Sequence changes in a minibinder against a Streptomycetaceae DUF317 protein

The target was a DUF317 domain-containing protein from Streptomycetaceae.

Target sequence: MNAAATLLPAVVRPAVEDRHWLSSDHCAAPVLDLLDALGWAIAETPEANVHATSPDGGVYVGWLPEDPSAWAREIVWRVQVLPADGDVWVQEFGIHTPSEAVAGFLAALVTHSSR

Starting binder sequence: SRREQERQDDYLARGFDREHEYLTRLFGRFLANLGDYSPEQVEEIAEAFREKFERNEERKERLLERVEERRRQQ

A model of the two together, with the target as the first chain:
């Protein structure tokens, strides 16, 4: 059982009045810890980029702070979803989006995928 | 451009520093709440923290090596 990896972001949270995670977030860890806990295949590059694929292959998540194309558009997160029924869609997040918010988006996405 | 590269390098370096701060806060909360975990969970969680601190340090070191190499070429 991989309970420790599953619980890291949920186990230790800052106080609500301490909103450090809302103001400036150059940290991918809340997202990557979540994906690791969910069993995603995670590949790190020699650059700072990280690519993750859901176990069923239907969702890709990229942390792309050193990708020139993404950086030119001030984008550091890319989520690509191939739904079982419907067209591929993409959600991107910018350099100022708190990673905890991205993690929340992904958590909601994976929670509802069993429907 | 060189200015965009420097901004990107700064963004990345700050990101590794923020990850270190994040991990430190989480570890401190873990230590403050040890009673919530079995001894087996404590061991697993501590090892997971050690691995994440080490990985973050390694990634930052690789970034700094790239930054230094670029500076030598200027």
């Amino acid at each position: 059982m991989n309970a420790a990896a599953t619980l890291l972001p949920a186990v230790v949270r800052p106080a609500v009045e301490d909103r450090h995670w809302l103001s400036s977030d150059h940290c991918a860890a809340p997202v990557l810890d979540l994906l690791d806990a969910l069993g995603w295949a995670i590949a790190e590059t020699p650059e700072a980029n990280v690519h993750a694929t859901s176990p069923d292959g239907g969702v890709y998540v990229g942390w792309l702070p050193e990708d020139p194309s993404a950086w030119a558009r001030e984008i550091v997160w890319r989520v690509q979803v191939l739904p079982a029924d419907g067209d591929v869609w993409v959600q991107e997040f910018g350099i100022h989006t708190p990673s905890e918010a991205v993690a929340g988006f992904l958590a909601a996405l994976v929670t509802h995928s069993s429907r | 451009s060189r200015r965009e590269q420097e901004r990107q390098d700064d963004y990345l370096a700050r990101g590794f520093d923020r990850e270190h701060e994040y991990l430190t806060r989480l570890f401190g909360r873990f230590l403050a709440n040890l009673g919530d975990y079995s001894p087996e969970q404590v061991e697993e969680i501590a090892e997971a923290f050690r691995e994440k601190f080490e990985r973050n340090e390694e990634r930052k070191e690789r970034l700094l090596e790239r930054v230094e190499e670029r500076r030598r070429q200027q």

Both the structures and the effect of each change were predicted by computation rather than measured.

1. L63K, in the binder's second helix, was predicted to destabilize the complex severely. The leucine had only grazed target E66, yet the lysine variant could not be placed reliably on the target. So light a contact did not explain so large a loss, and the starting design remained the current lead.

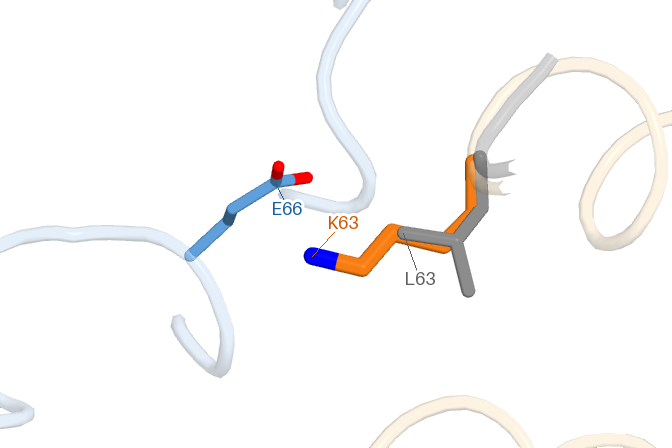
L63K laid onto the earlier design's pose near target E66, with the old side chain gray, the new one orange and target residues blue. In every panel, a dashed line is a polar contact in that particular model; a bond that most other predictions lack is treated as absent in the text.

2. R7F, in the first helix, gave a far lower predicted affinity. The arginine had rested against target W71 and formed a salt bridge with target E74, whereas the variant's binding mode was uncertain. Phenylalanine cannot pair with a carboxylate, which may have been part of the problem.

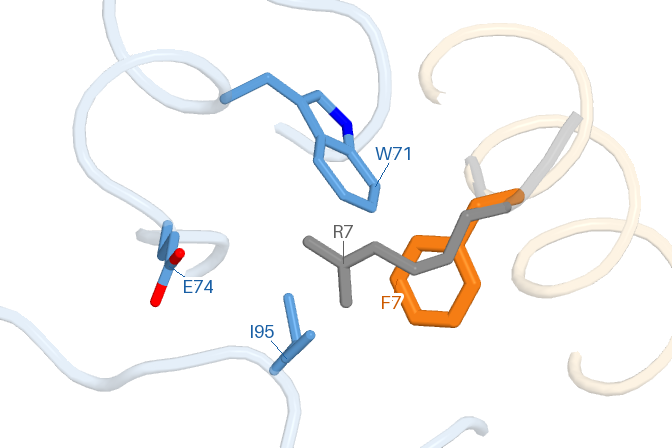
R7F with target W71, E74 and I95.

3. With Y11H, predicted affinity fell sharply. This first-helix tyrosine had nestled among target H26, W63, P65, W71, V76 and I95 and hydrogen bonded to the I95 backbone. No dependable arrangement emerged with histidine, which was probably too small and polar for this largely hydrophobic pocket.

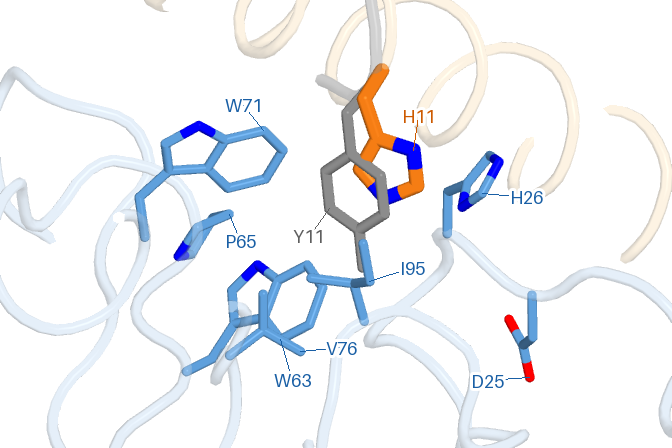
Y11H laid onto the earlier design's pose, with target D25, H26, W63, P65, W71, V76 and I95.

4. Y11F was predicted to stabilize the complex and became the current lead. Phenylalanine touched the same pocket residues but gave up the hydrogen bond to target I95. The ring was apparently what mattered, and that bond may not have repaid the cost of stripping water from the hydroxyl.

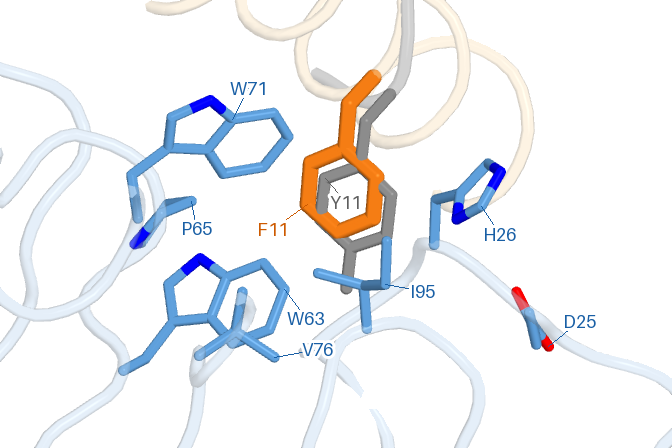
Y11F among target D25, H26, W63, P65, W71, V76 and I95.

5. R66F, late in the second helix, left predicted affinity far below that of the current lead. Binder R66 had made a hydrogen bond to the backbone of target P46 and a salt bridge with target E66. The variant had no trustworthy placement, plausibly because a phenyl ring could supply neither interaction.

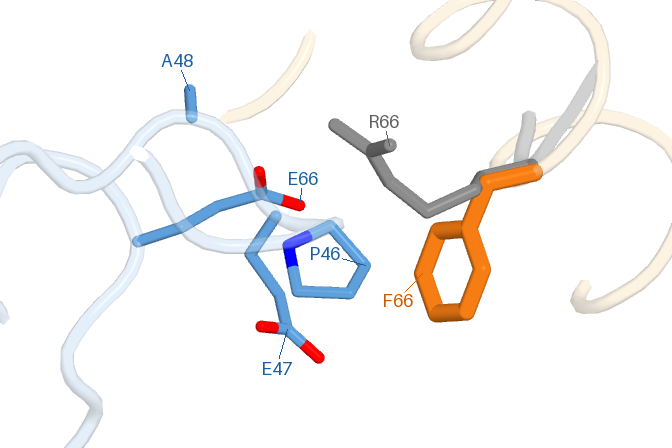
R66F laid onto the earlier design's pose, with target P46, E47, A48 and E66.

6. R14S lowered predicted affinity. In the first helix, the arginine had lain against target H26 and hydrogen bonded to it, while serine hardly reached it. The shorter side chain likely left too much of that histidine uncovered.

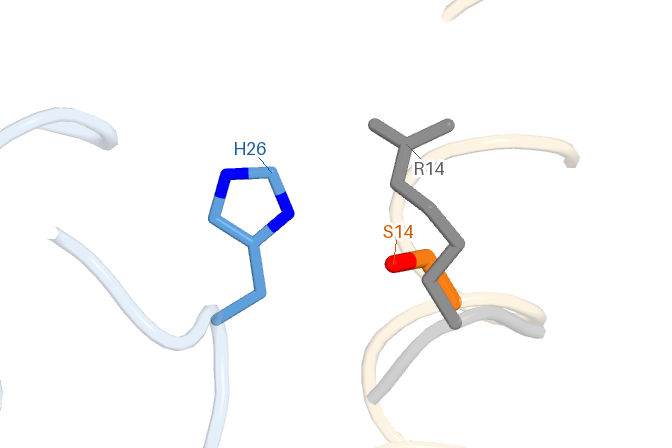
R14S beside target H26.

7. R29S left predicted affinity about the same and was not kept. This first-helix arginine had hydrogen bonded to the backbone of target R13 and paired with target D18, whereas serine sat against target P14. New contacts elsewhere may have compensated: binder F30 met target V12, binder Y37 bonded to the backbone of target V11, and binder A48 touched target A5.

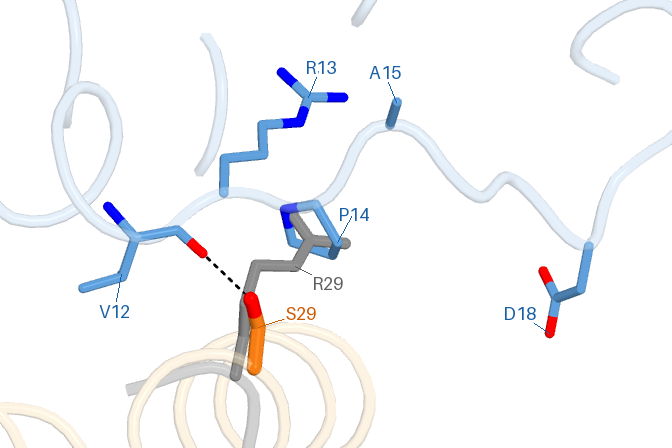
R29S with target V12, R13, P14, A15 and D18.

8. E51Y, in the second helix, was predicted to destabilize the complex. Neither the glutamate nor the tyrosine made a consistent contact with the target, so the contacts offered no explanation.

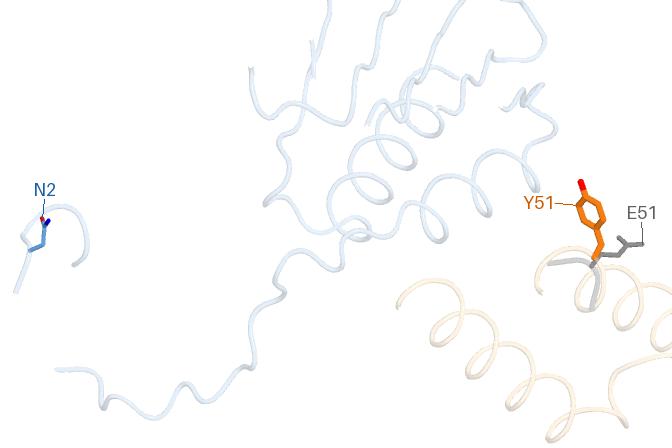
E51Y with target N2.

9. R29F made no appreciable difference to predicted affinity, and the current lead stood. Phenylalanine lost the arginine's links to target R13 and D18 and found no stable partner of its own. This suggested that those polar contacts contributed little overall.

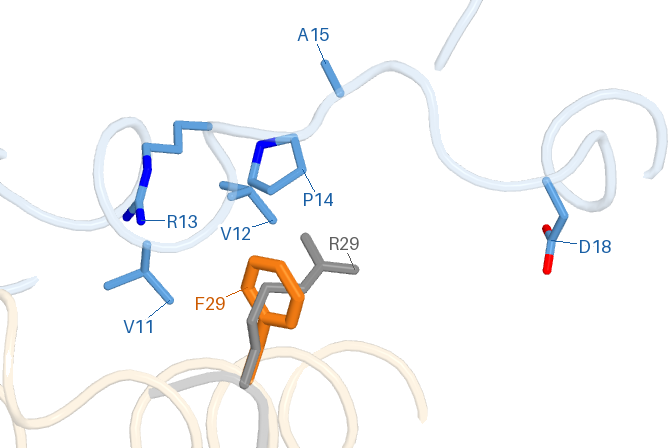
R29F with target V11, V12, R13, P14, A15 and D18.

10. Predicted affinity was much lower with K52Y. The second-helix lysine had formed a salt bridge with D33, on a target helix. Tyrosine instead leaned on target A5 and L8 and hydrogen bonded to the A5 backbone, while binder Y22 lost contact with target P30. The new interactions seemed a poor exchange for the hold on that helix.

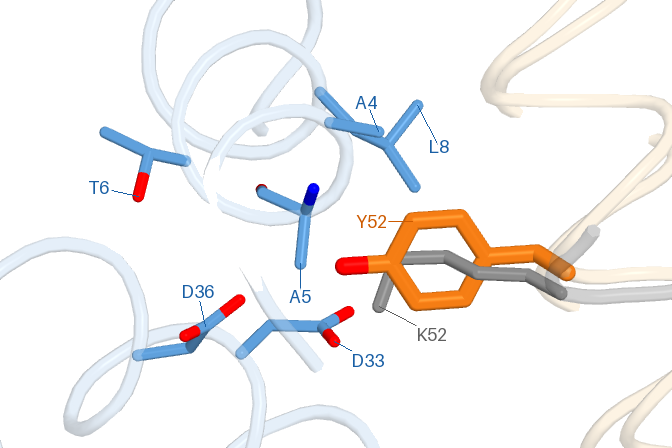
K52Y with target A4, A5, T6, L8, D33 and D36.

11. R29A was predicted neither to stabilize nor to destabilize the complex, so the arginine stayed. Alanine touched target V12 in place of the bonds to target R13 and D18. With serine, phenylalanine and alanine all tolerated, this position appeared to have little say in binding.

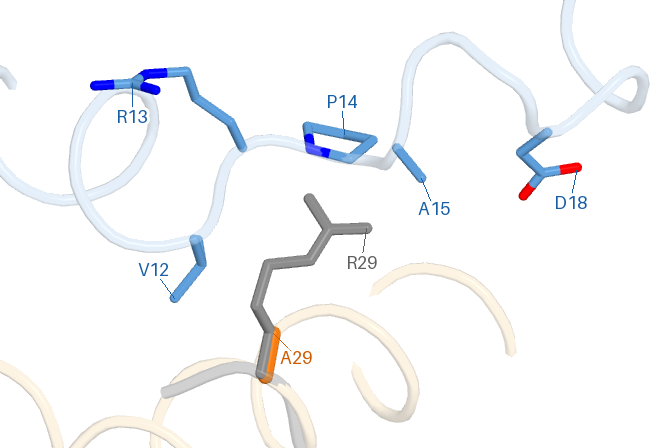
R29A with target V12, R13, P14, A15 and D18.

12. L26K raised predicted affinity and joined Y11F in the current lead. Going into this round, the first-helix leucine had no persistent target contact, but lysine formed a salt bridge with target D33. The binder also shifted on the target, and its R18 came against target C27. Another positive charge beside the aspartate was a plausible cause, although the shift may have contributed too.

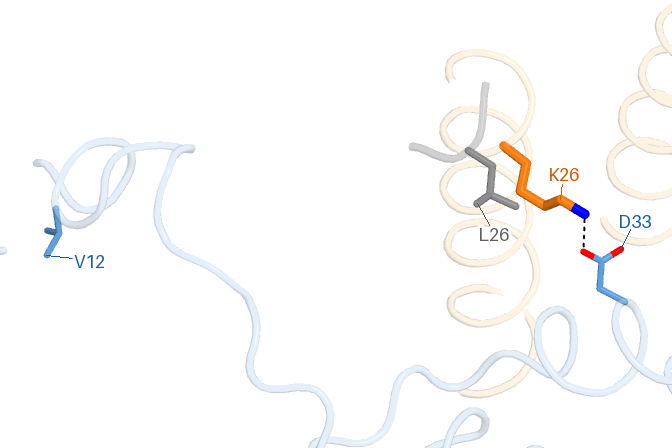
L26K with target V12 and D33.

13. F11I was predicted to be strongly destabilizing. Phenylalanine had occupied the pocket lined by target H26, W63, P65, W71, V76 and I95, and with isoleucine the binder's position became uncertain. Hydrophobicity alone seemed insufficient, probably because a smaller, branched side chain could not match the ring's broad face.

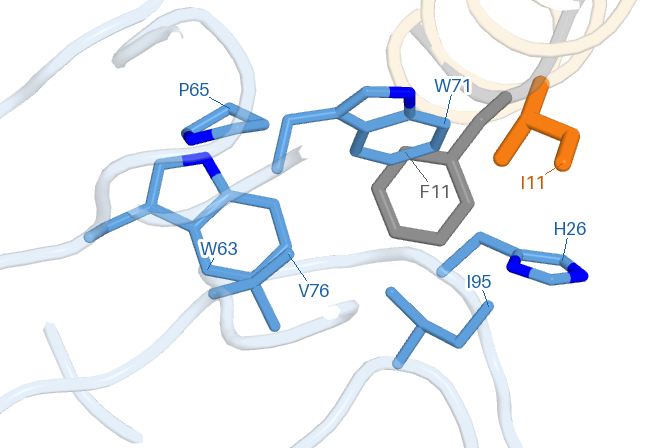
F11I laid onto the earlier design's pose, with target H26, W63, P65, W71, V76 and I95.

14. Predicted affinity was higher with L12V, which was carried forward alongside Y11F and L26K. Both leucine and valine, next to F11 in the first helix, contacted target P65 and E66. Elsewhere, binder R62 lost a hydrogen bond to the backbone of target P46, and binder D9 came close to the similarly charged target E66. Neither looked favorable, so the contacts did not account for the gain, though the smaller side chain may have fitted the loop more easily.

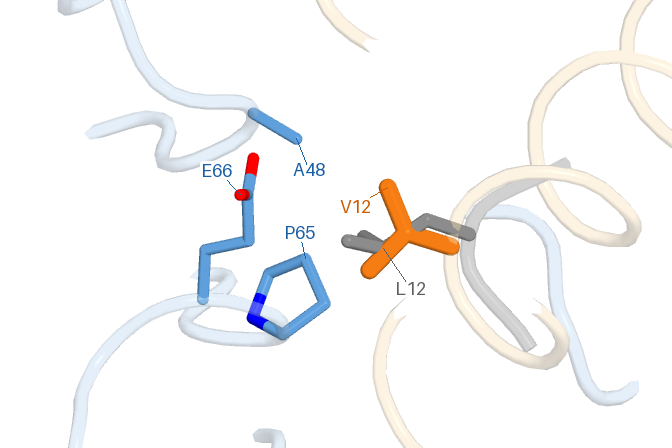
L12V with target A48, P65 and E66.

15. R66K brought a large drop in predicted affinity. Lysine kept the salt bridge with target E66 but lost the backbone hydrogen bond to target P46 and the contact with target E47. Binder R59 gained packing against target A48, while binder K52 lost its bridge to target D33. Together with round 5, this suggested that the site needed arginine's reach and hydrogen bonding as well as its charge.

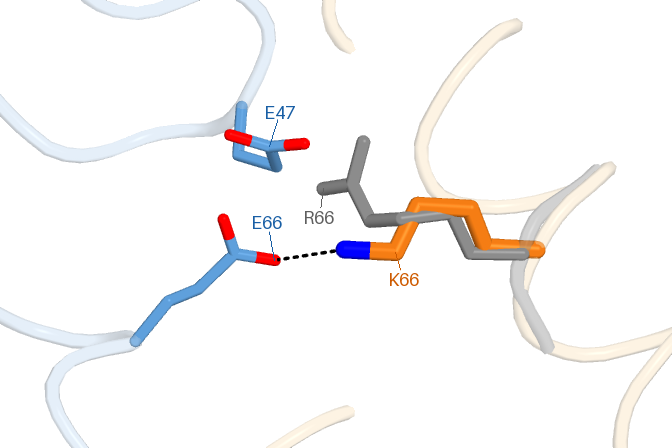
R66K with target E47 and E66, the old binder laid onto the new pose.

16. With R14M, predicted affinity was essentially unchanged, and the change was not adopted. In the current lead, the arginine rested on target H26 without its earlier hydrogen bond, and methionine did likewise. Given the loss with serine in round 6, length probably mattered more here than charge.

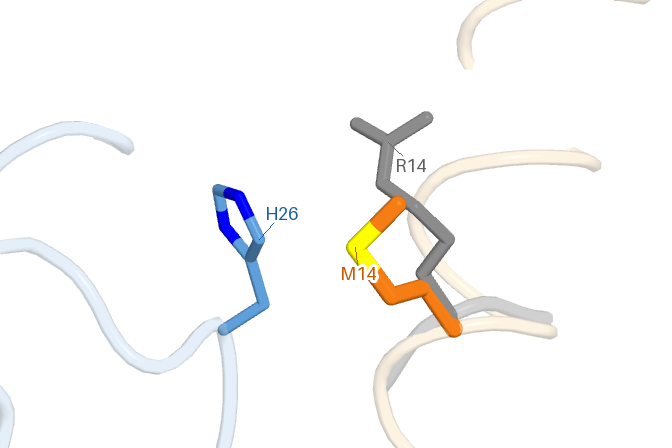
R14M beside target H26.

17. D17E, in the first helix, had about the same predicted affinity as the current lead and was set aside. Neither acidic side chain engaged the target consistently. Binder R66 lost its contact with target E47, hinting that this contact alone did not explain the drop in round 15.

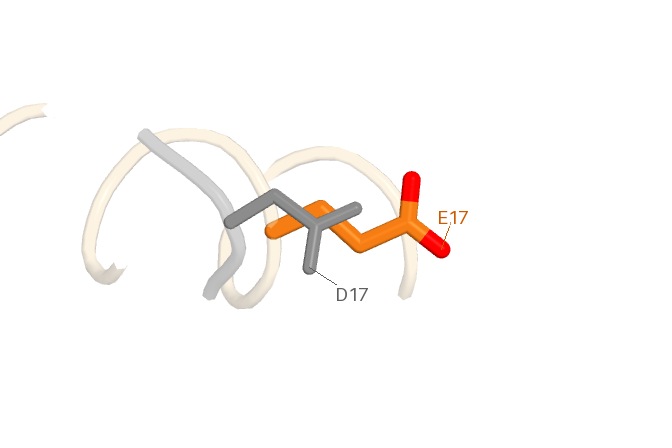
D17E, with no target residue close enough to be drawn.

The best design in the series carried Y11F/L12V/L26K. Its predicted affinity was far higher than that of the starting design, and its interface was modelled with confidence.

Final binder sequence: SRREQERQDDFVARGFDREHEYLTRKFGRFLANLGDYSPEQVEEIAEAFREKFERNEERKERLLERVEERRRQQ

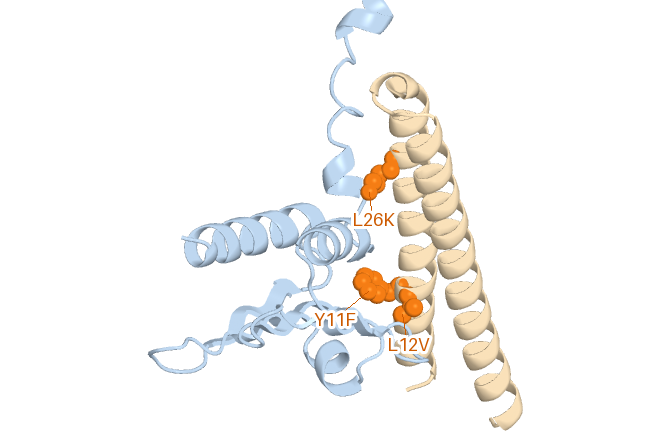
The whole final complex, with the target pale blue, the binder pale orange and the Y11F/L12V/L26K side chains as orange spheres.

Against this target, the predictions favored an aromatic anchor supported by basic side chains. Binder position 11 did best with phenylalanine in the pocket around target W63, P65 and W71. Tyrosine ranked lower, and histidine and isoleucine fared very poorly. Nearby on the binder, valine was preferred to leucine at position 12, and position 14 did better with a long side chain against target H26, either arginine or methionine, than with serine.

Among the polar contacts, the predictions favored lysines at binder positions 26 and 52, both paired with target D33, and arginine at position 66, linking target E66 and the backbone of target P46. Binder Y22 also hydrogen bonded to target D33, and binder R55 and R59 paired with target E44, but these three positions were never varied.

The predictions argued against aromatic replacements for binder R7, K52 or R66, and even against lysine at 66. L63K and E51Y were also disfavored, for reasons the contacts did not reveal. Binder position 29 accepted every replacement tried and position 17 accepted glutamate, with no predicted gain at either.